Side-chain swaps in an antibody Fv against a Fretibacterium toxin-antitoxin repressor

The starting design is an antibody Fv that sits across the helices and strands of its target, the cytotoxic translational repressor of a Fretibacterium toxin-antitoxin stability system. All structures here are computed, and the effect of each swap is inferred from a prediction of the interface rather than measured.

Target: MMWTVTVMPTAEKQLARIPNPDKGRILAAIVALEDGIEGRDVRPLAGGRDYRLRVGKWRVLMDVDDENLAIYINRVGPRGDVYK

Starting design: VH: QVQLVESGAEVKKPGSSVKVSCKASGGSLNDRPVSWVRQAPGQGPEWMGGIIPEVDITKYAPKFQGRVTITADDFAGTVYMELSSLRSEDTAMYYCAKSAGMIFTYYIDVWGKGTTVTVSS VL: QSVLTQPPSVSAAPGQKVTISCSGSSSNIGRLDVSWYQQLPGTAPKLLIYDNNKRPSGIPDRFSGSKSGTSATLGITGLQTGDEADYYCGTNDPSSLERYVFGGGTKLTVL

The predicted pose of the binder on its target:
Amino acid sequence: MMWTVTVMPTAEKQLARIPNPDKGRILAAIVALEDGIEGRDVRPLAGGRDYRLRVGKWRVLMDVDDENLAIYINRVGPRGDVYK
Amino acid sequence: QVQLVESGAEVKKPGSSVKVSCKASGGSLNDRPVSWVRQAPGQGPEWMGGIIPEVDITKYAPKFQGRVTITADDFAGTVYMELSSLRSEDTAMYYCAKSAGMIFTYYIDVWGKGTTVTVSS
Amino acid sequence: QSVLTQPPSVSAAPGQKVTISCSGSSSNIGRLDVSWYQQLPGTAPKLLIYDNNKRPSGIPDRFSGSKSGTSATLGITGLQTGDEADYYCGTNDPSSLERYVFGGGTKLTVL
């Protein structure tokens, strides 16, 4: 089952500032979400659709819309900062 | 400003393949996804597929899956699109384009000048 | 068959205002940002509006964008003969798996 993944403007800016090789790893993990979240390091957050994908020391906050098979990447950052 | 230029216009026979190249001046091709978009005469643009050069990931629109191949040559600074098994319906203007985002789903901020592929017997 | 529906044509006199609509769905325009592209005769498309209502550098403020519900609107005021072009909306559409889709286009005639 194929999902559409969209990187939202805030997450775009955050991802652009991350140096390689971590930027590449995060980007590849985000694109891989087109195959769905099953078997990935994804955990729910409080508040409904909100989820967190872990990529090493980095966290990717996302909204998962099961009805429309869509994933929205809202924030990317290190563990301590991403929830601000 | 980055400018994108596709290779020259081509006339092809049905059943053959075409390979179009795209180069950038005033910037780079590998800092954002590069998409290929075609536009048949009198119709709107149609996204065919693209490549994210930083991670070497390609994706294709379902309509073109199996007939289109998109590649990048980092040393030549060039992205290629090859369309096989050509039909008359493939007659169109073909554009390379750069997405503003990190993946293909964000708006397109830079369009190439386009190149015509004509498929006729 | 376009996922995004636009009127095929609109017209108005120089100096007047025109609007161009783009109808989509809850999964695309209803949730995601819309962009608009201008294609002058014989040229490549050019970005006109992004993120629903933002203008890139060099686009005059008589071009505006908005959206409400599942529809987006391009507004053009102070029409000039140089505005005669085809106009396309564009967005991501989760349902099509194409990653980016365009409307069928609207031809603007200034007469």
């Amino acid at each position: 089952m194929m999902w559409t993944v969209t990187v939202m403007p805030t997450a775009e800016k955050q991802l652009a500032r991350i140096p390689n090789p971590d930027k590449g790893r995060i980007l590849a993990a985000i694109v891989a979400l087109e195959d769905g979240i099953e078997g990935r390091d994804v955990r729910p957050l409080a508040g409904g659709r909100d989820y967190r994908l872990r990529v090493g020391k980095w966290r990717v906050l996302m909204d998962v819309d099961d009805e429309n098979l869509a994933i929205y990447i809202n924030r990317v950052g290190p563990r301590g900062d991403v929830y601000k | 400003q980055v400018q994108l230029v596709e290779s020259g216009a081509e006339v092809k026979k049905p059943g053959s393949s075409v390979k179009v190249s795209c180069k950038a001046s005033g910037g780079s091709l590998n800092d954002r996804p590069v998409s290929w978009v075609r536009q048949a005469p009198g119709q709107g643009p149609e996204w065919m597929g693209g490549i994210i050069p930083e991670v070497d990931i390609t994706k294709y629109a379902p309509k073109f899956q199996g007939r289109v191949t998109i590649t990048a040559d980092d040393f030549a600074g060039t992205v290629y699109m090859e369309l096989s098994s050509l039909r008359s319906e493939d007659t169109a203007m073909y554009y390379c384009a750069k997405s503003a985002g990190m993946i293909f789903t964000y708006y397109i901020d830079v369009w190439g000048k386009g190149t015509t592929v004509t498929v006729s017997s | 068959q376009s996922v995004l529906t636009q009127p095929p044509s609109v017209s108005a006199a120089p100096g007047q205002k025109v609007t161009i609509s783009c109808s989509g769905s809850s999964s695309n325009i209803g949730r995601l940002d819309v962009s608009w592209y201008q294609q002058l005769p014989g040229t490549a498309p050019k970005l006109l509006i992004y993120d629903n209502n933002k203008r890139p550098s060099g686009i005059p403020d008589r071009f505006s964008g908005s959206k409400s519900g599942t529809s987006a609107t391009l507004g053009i005021t102070g029409l000039q003969t140089g505005d005669e072009a085809d106009y396309y909306c564009g967005t991501n559409d989760p349902s099509s798996l194409e990653r980016y889709v365009f409307g069928g286009g609207t031809k603007l005639t200034v007469l």

Numbering is sequential along each chain. Binder residues are marked VH or VL, and unmarked residues are the target's. CDR-H2 lies along the helical surface from N20 to E34, while CDR-H3 spans the helix carrying E12 and the strand carrying V5 and V7. The light chain meets that strand at T4 and T6 and also reaches E34.

The first trial makes the swap VL R99V in CDR-L3, where the arginine forms a salt bridge with E34. Predicted affinity falls. Valine makes no lasting target contact, and VL L97 loses touch with M2. A short, uncharged side chain probably cannot replace the arginine's reach or charge.

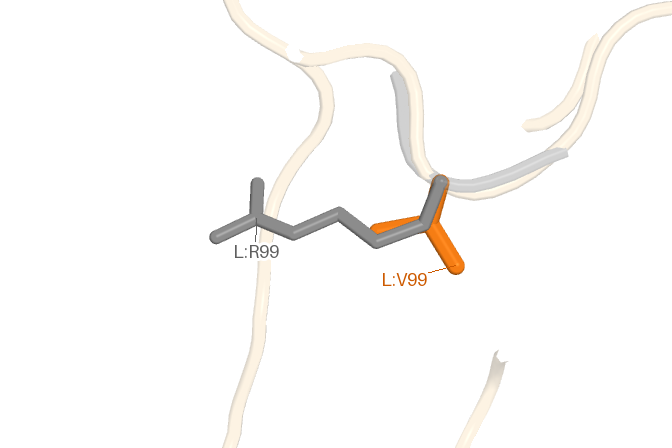
VL R99V, with the old binder laid onto the new pose and no target residue near enough to draw; close-ups show old side chains in gray, new ones in orange and target residues in blue. In every panel, a dashed line is a polar contact in that particular model; the description keeps to bonds found in a majority of the models.

VL R99N puts a polar amide in place of the same bridging arginine. This variant scores below the starting design. Asparagine only grazes E34, and the contacts of VH E54 with K23 and VL L97 with M2 are lost. Polarity alone seems a poor substitute for a long, positive side chain.

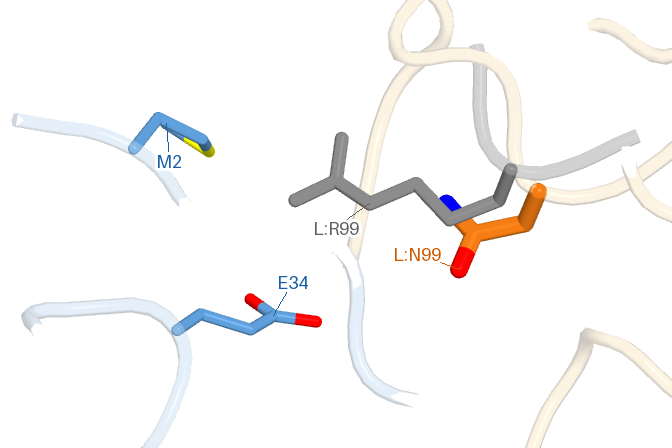
VL R99N with target M2 and E34.

In CDR-H3, VH M102G removes a side chain that rests against E12, L15 and A16, at a residue whose backbone hydrogen-bonds to E12. Predicted affinity decreases sharply. The model cannot place the binder reliably, so no new contacts can be read. Glycine may both empty this patch and loosen the loop.

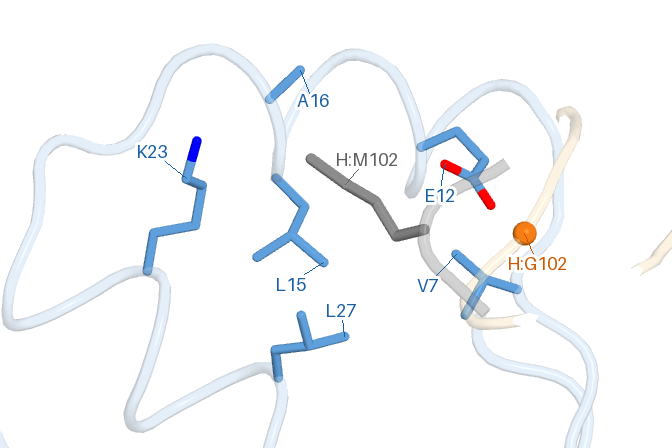
VH M102G laid onto the earlier design's pose, with target V7, E12, L15, A16, K23 and L27.

VH K59N replaces the CDR-H2 lysine that also forms a salt bridge with E34. The variant scores far below the starting design, and its placement is uncertain. Together with the VL R99 swaps, this suggests that E34 needs positive partners from both chains.

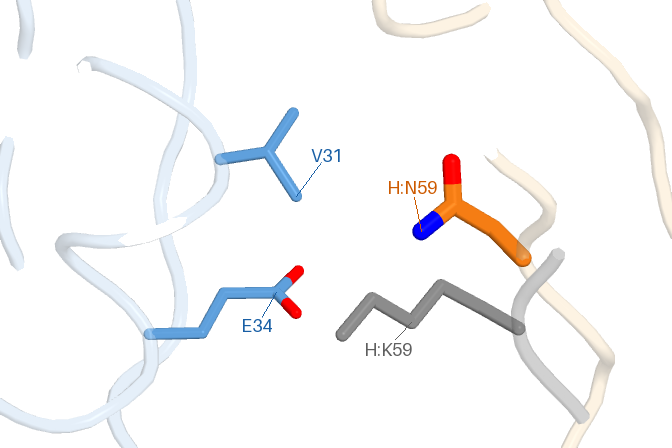
VH K59N with target V31 and E34.

The next trial, VH G101I, adds a branched side chain to a CDR-H3 glycine that only brushes E12. Predicted affinity decreases. Isoleucine scarcely reaches V7, and although VH Y106 gains a hydrogen bond to T6, VH I57 loses V31. The loop may need glycine's small size or backbone freedom here.

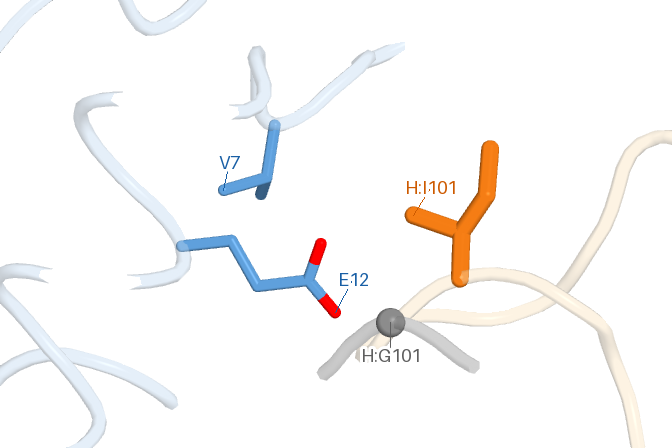
VH G101I with target V7 and E12.

VH E54L exchanges a CDR-H2 glutamate that hydrogen-bonds to N20 and forms a salt bridge with K23. Predicted affinity rises, and this design becomes the running best. Leucine lies against K23 and G24, VH D31 takes over the salt bridge, and VH V55 gains A28, though VL P94 loses its packing with T4. Leucine plausibly suits the flat helix surface at G24 and the lysine's hydrocarbon stem, while the charge finds another partner.

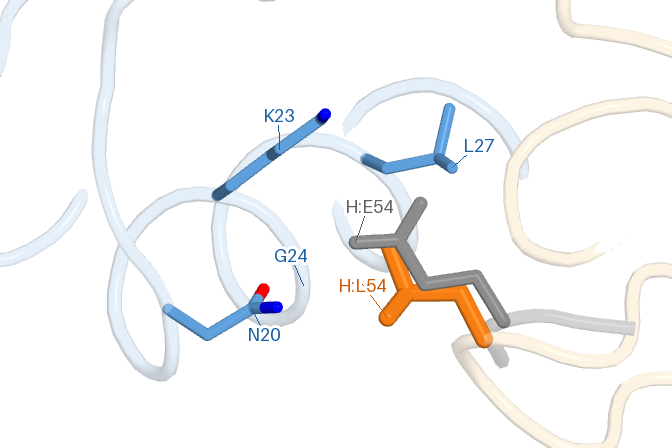
VH E54L with target N20, K23, G24 and L27.

With VH L54 in place, VH G101P revisits the glycine at the fringe of E12. The result scores far below the running best. Proline is just as marginal a contact, but the binder shifts, VH T105 loses T4 and its hydrogen bond to the V5 backbone, and VH D31 no longer rests against K23. As with isoleucine, restricting the backbone probably disturbs the surrounding contacts.

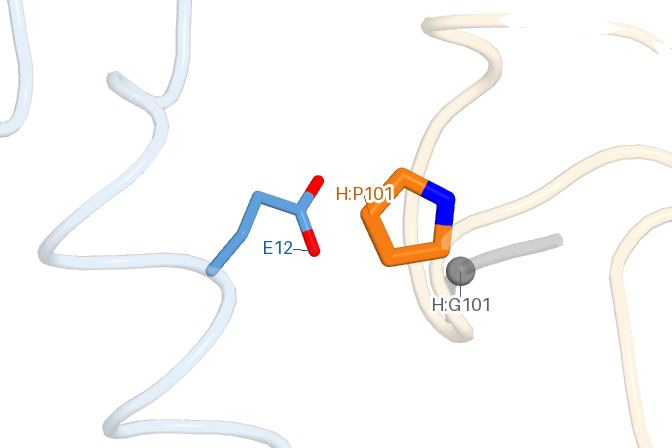
VH G101P near target E12, with the old binder laid onto the new pose.

VH M102R introduces a positive charge where methionine now contacts E12, L15 and L27. Predicted affinity falls steeply. The binder moves, and residue VH R102 touches only E12, with a backbone hydrogen bond but no salt bridge. VH R32 loses its own bridge to E12, and CDR-H2 loses contacts with G24 and A28. The leucine-lined patch appears to accept a charge poorly.

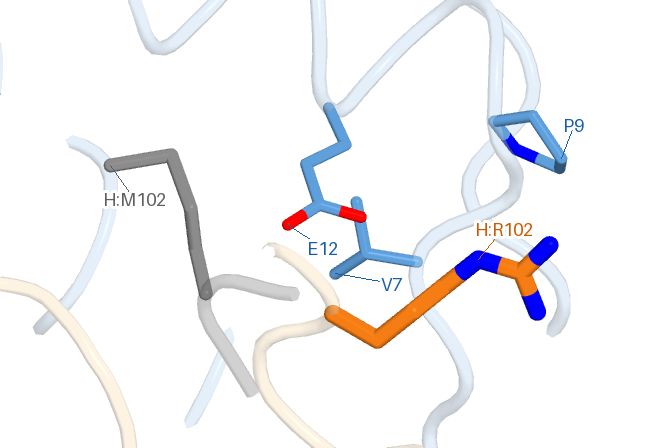
VH M102R with target V7, P9 and E12, the old binder laid onto the new pose.

Further along CDR-H3, VH Y106I replaces a tyrosine that leans on T6 and hydrogen-bonds to the V7 backbone. Predicted affinity is essentially unchanged, and tyrosine stays. Isoleucine hardly meets T6, while VH V55 gains L27 and VH M102 gains V7. The tyrosine's contacts seem dispensable, or are offset by these gains.

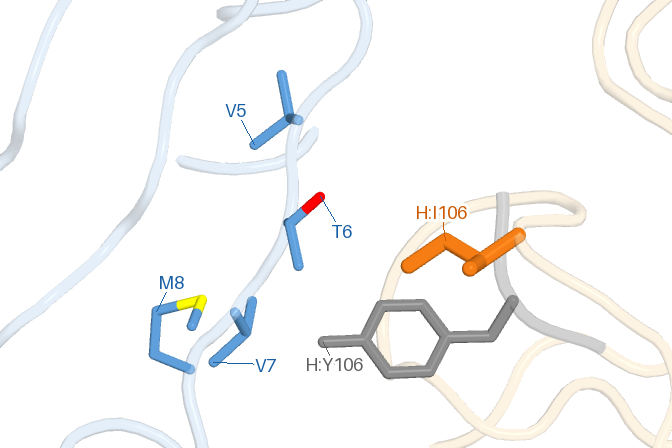
VH Y106I with target V5, T6, V7 and M8.

VH Y106F keeps the ring beside T6 but drops the hydroxyl that can bond to V7. Predicted affinity increases, and the swap joins VH E54L in the running best. Phenylalanine itself has no persistent target contact. Instead, VH M102 gains V7 and VH I103 gains V7 and V31, while packing of VH D31 with K23 and VH T105 with T4 lapses. The benefit looks indirect: a plain ring may support the loop in a way isoleucine does not, letting its neighbours settle onto nonpolar surface.

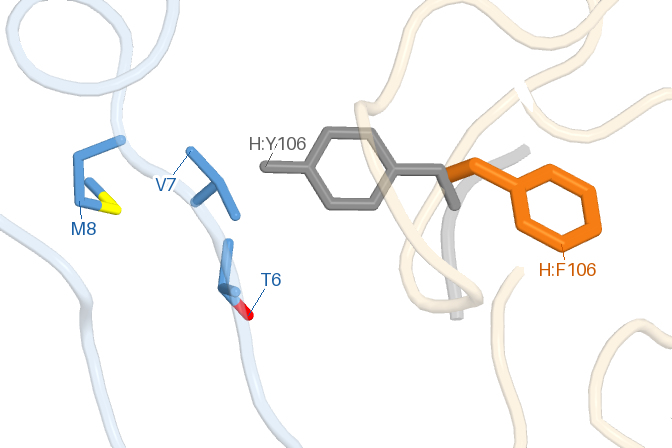
VH Y106F with target T6, V7 and M8.

VH M102E places an acid where methionine touches V7, E12, L15 and L27. It scores below the running best. In a shifted pose, glutamate bridges to K13 but sits close to the like charge of E12. VH I103 gains a backbone hydrogen bond to E12 yet leaves V5 and V7, and the VH R32 bridge to E12 breaks. Charge of either sign apparently draws this position away from the leucines.

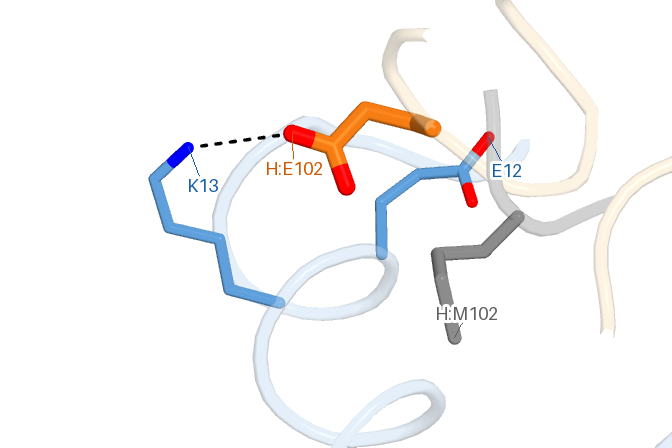
VH M102E with target E12 and K13, the old binder laid onto the new pose.

In CDR-H1, VH D31N neutralizes the aspartate paired with K23. The variant scores level with the running best and is not kept. Asparagine makes only glancing contact with K23, so this salt bridge probably contributes little.

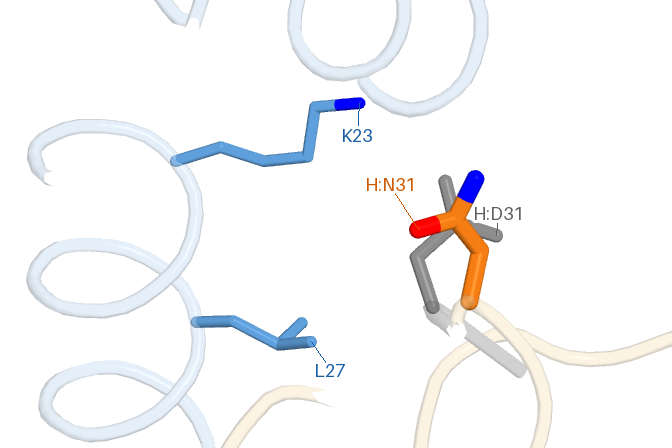
VH D31N with target K23 and L27.

VL S96L enlarges a CDR-L3 serine that just skims M2. Predicted affinity holds steady, and serine is retained. Leucine finds no regular partner, as might be expected at the rim of the interface.

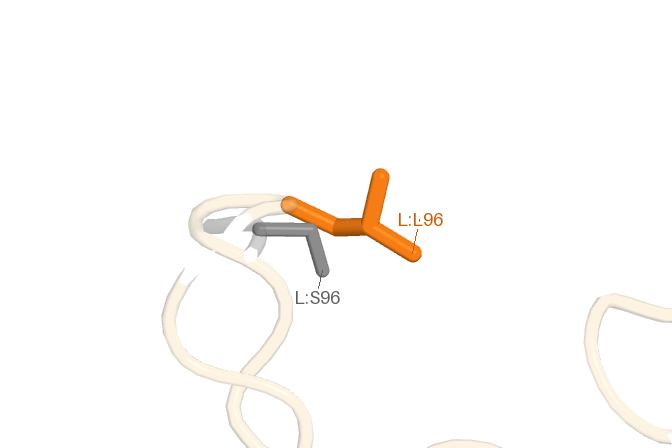
VL S96L, with no target residue near enough to draw.

VL R31T shortens the CDR-L1 arginine, which at this stage hydrogen-bonds to the N68 backbone. There is no appreciable change in predicted affinity, so arginine remains. Threonine is almost out of reach of N68, and VH T105 regains T4. The hydrogen bond appears to be optional.

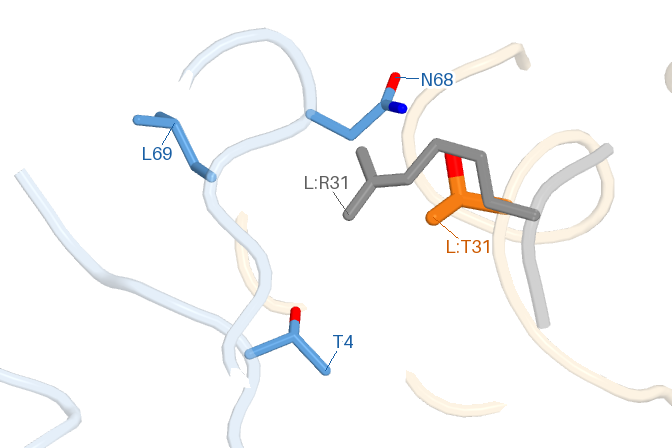
VL R31T with target T4, N68 and L69.

VH M102Y sets an aromatic ring in place of the methionine lying against V7, E12, L15 and L27. Predicted affinity rises, and the swap is kept. Tyrosine maintains contact with E12, L15 and L27 and adds a hydrogen bond to the A16 backbone, while VH D31 again rests against K23. Unlike glycine or the charged residues, it offers a broad uncharged surface with a polar tip, which likely suits a nonpolar patch bordered by accessible backbone.

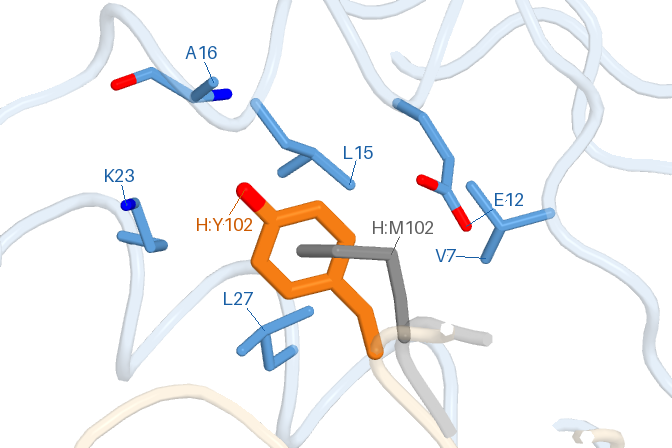
VH M102Y with target V7, E12, L15, A16, K23 and L27.

The best design overall carries VH E54L/Y106F/M102Y. Its predicted affinity is far above that of the start, and its interface is modelled with confidence.

Final design: VH: QVQLVESGAEVKKPGSSVKVSCKASGGSLNDRPVSWVRQAPGQGPEWMGGIIPLVDITKYAPKFQGRVTITADDFAGTVYMELSSLRSEDTAMYYCAKSAGYIFTFYIDVWGKGTTVTVSS VL: QSVLTQPPSVSAAPGQKVTISCSGSSSNIGRLDVSWYQQLPGTAPKLLIYDNNKRPSGIPDRFSGSKSGTSATLGITGLQTGDEADYYCGTNDPSSLERYVFGGGTKLTVL

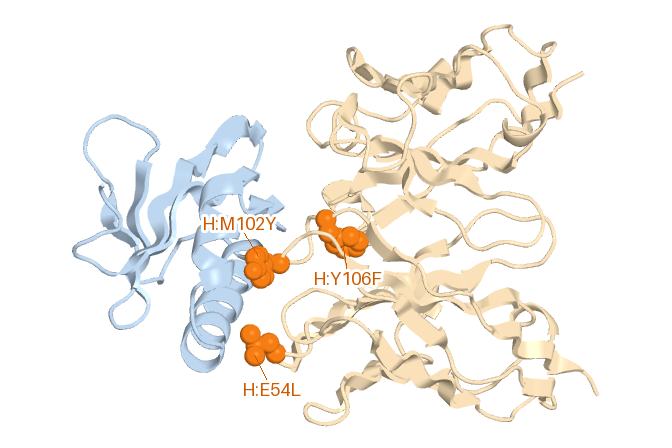
The final complex, with the target in pale blue, the binder in pale orange and side chains that differ from the start as orange spheres.

For this target, the predictions favor a nonpolar centre flanked by charged anchors. VH position 102 needs a large uncharged side chain against L15 and L27, tyrosine being the best tried, and VH position 54 prefers leucine to glutamate beside K23 and G24. Phenylalanine is favored at VH position 106, apparently as loop support. VH K59 and VL R99 should stay long and positive for E34. In the final model, VH I57 and VH I103 cover the surface around V31, VH T105 bonds to the V5 backbone and VH R32 pairs with E12, though none was swapped. VH D31, VL R31 and VL S96 tolerate the changes tried. The predictions disfavor glycine or charge at VH position 102, bulky or rigid replacements for VH G101, and removal of either positive partner of E34.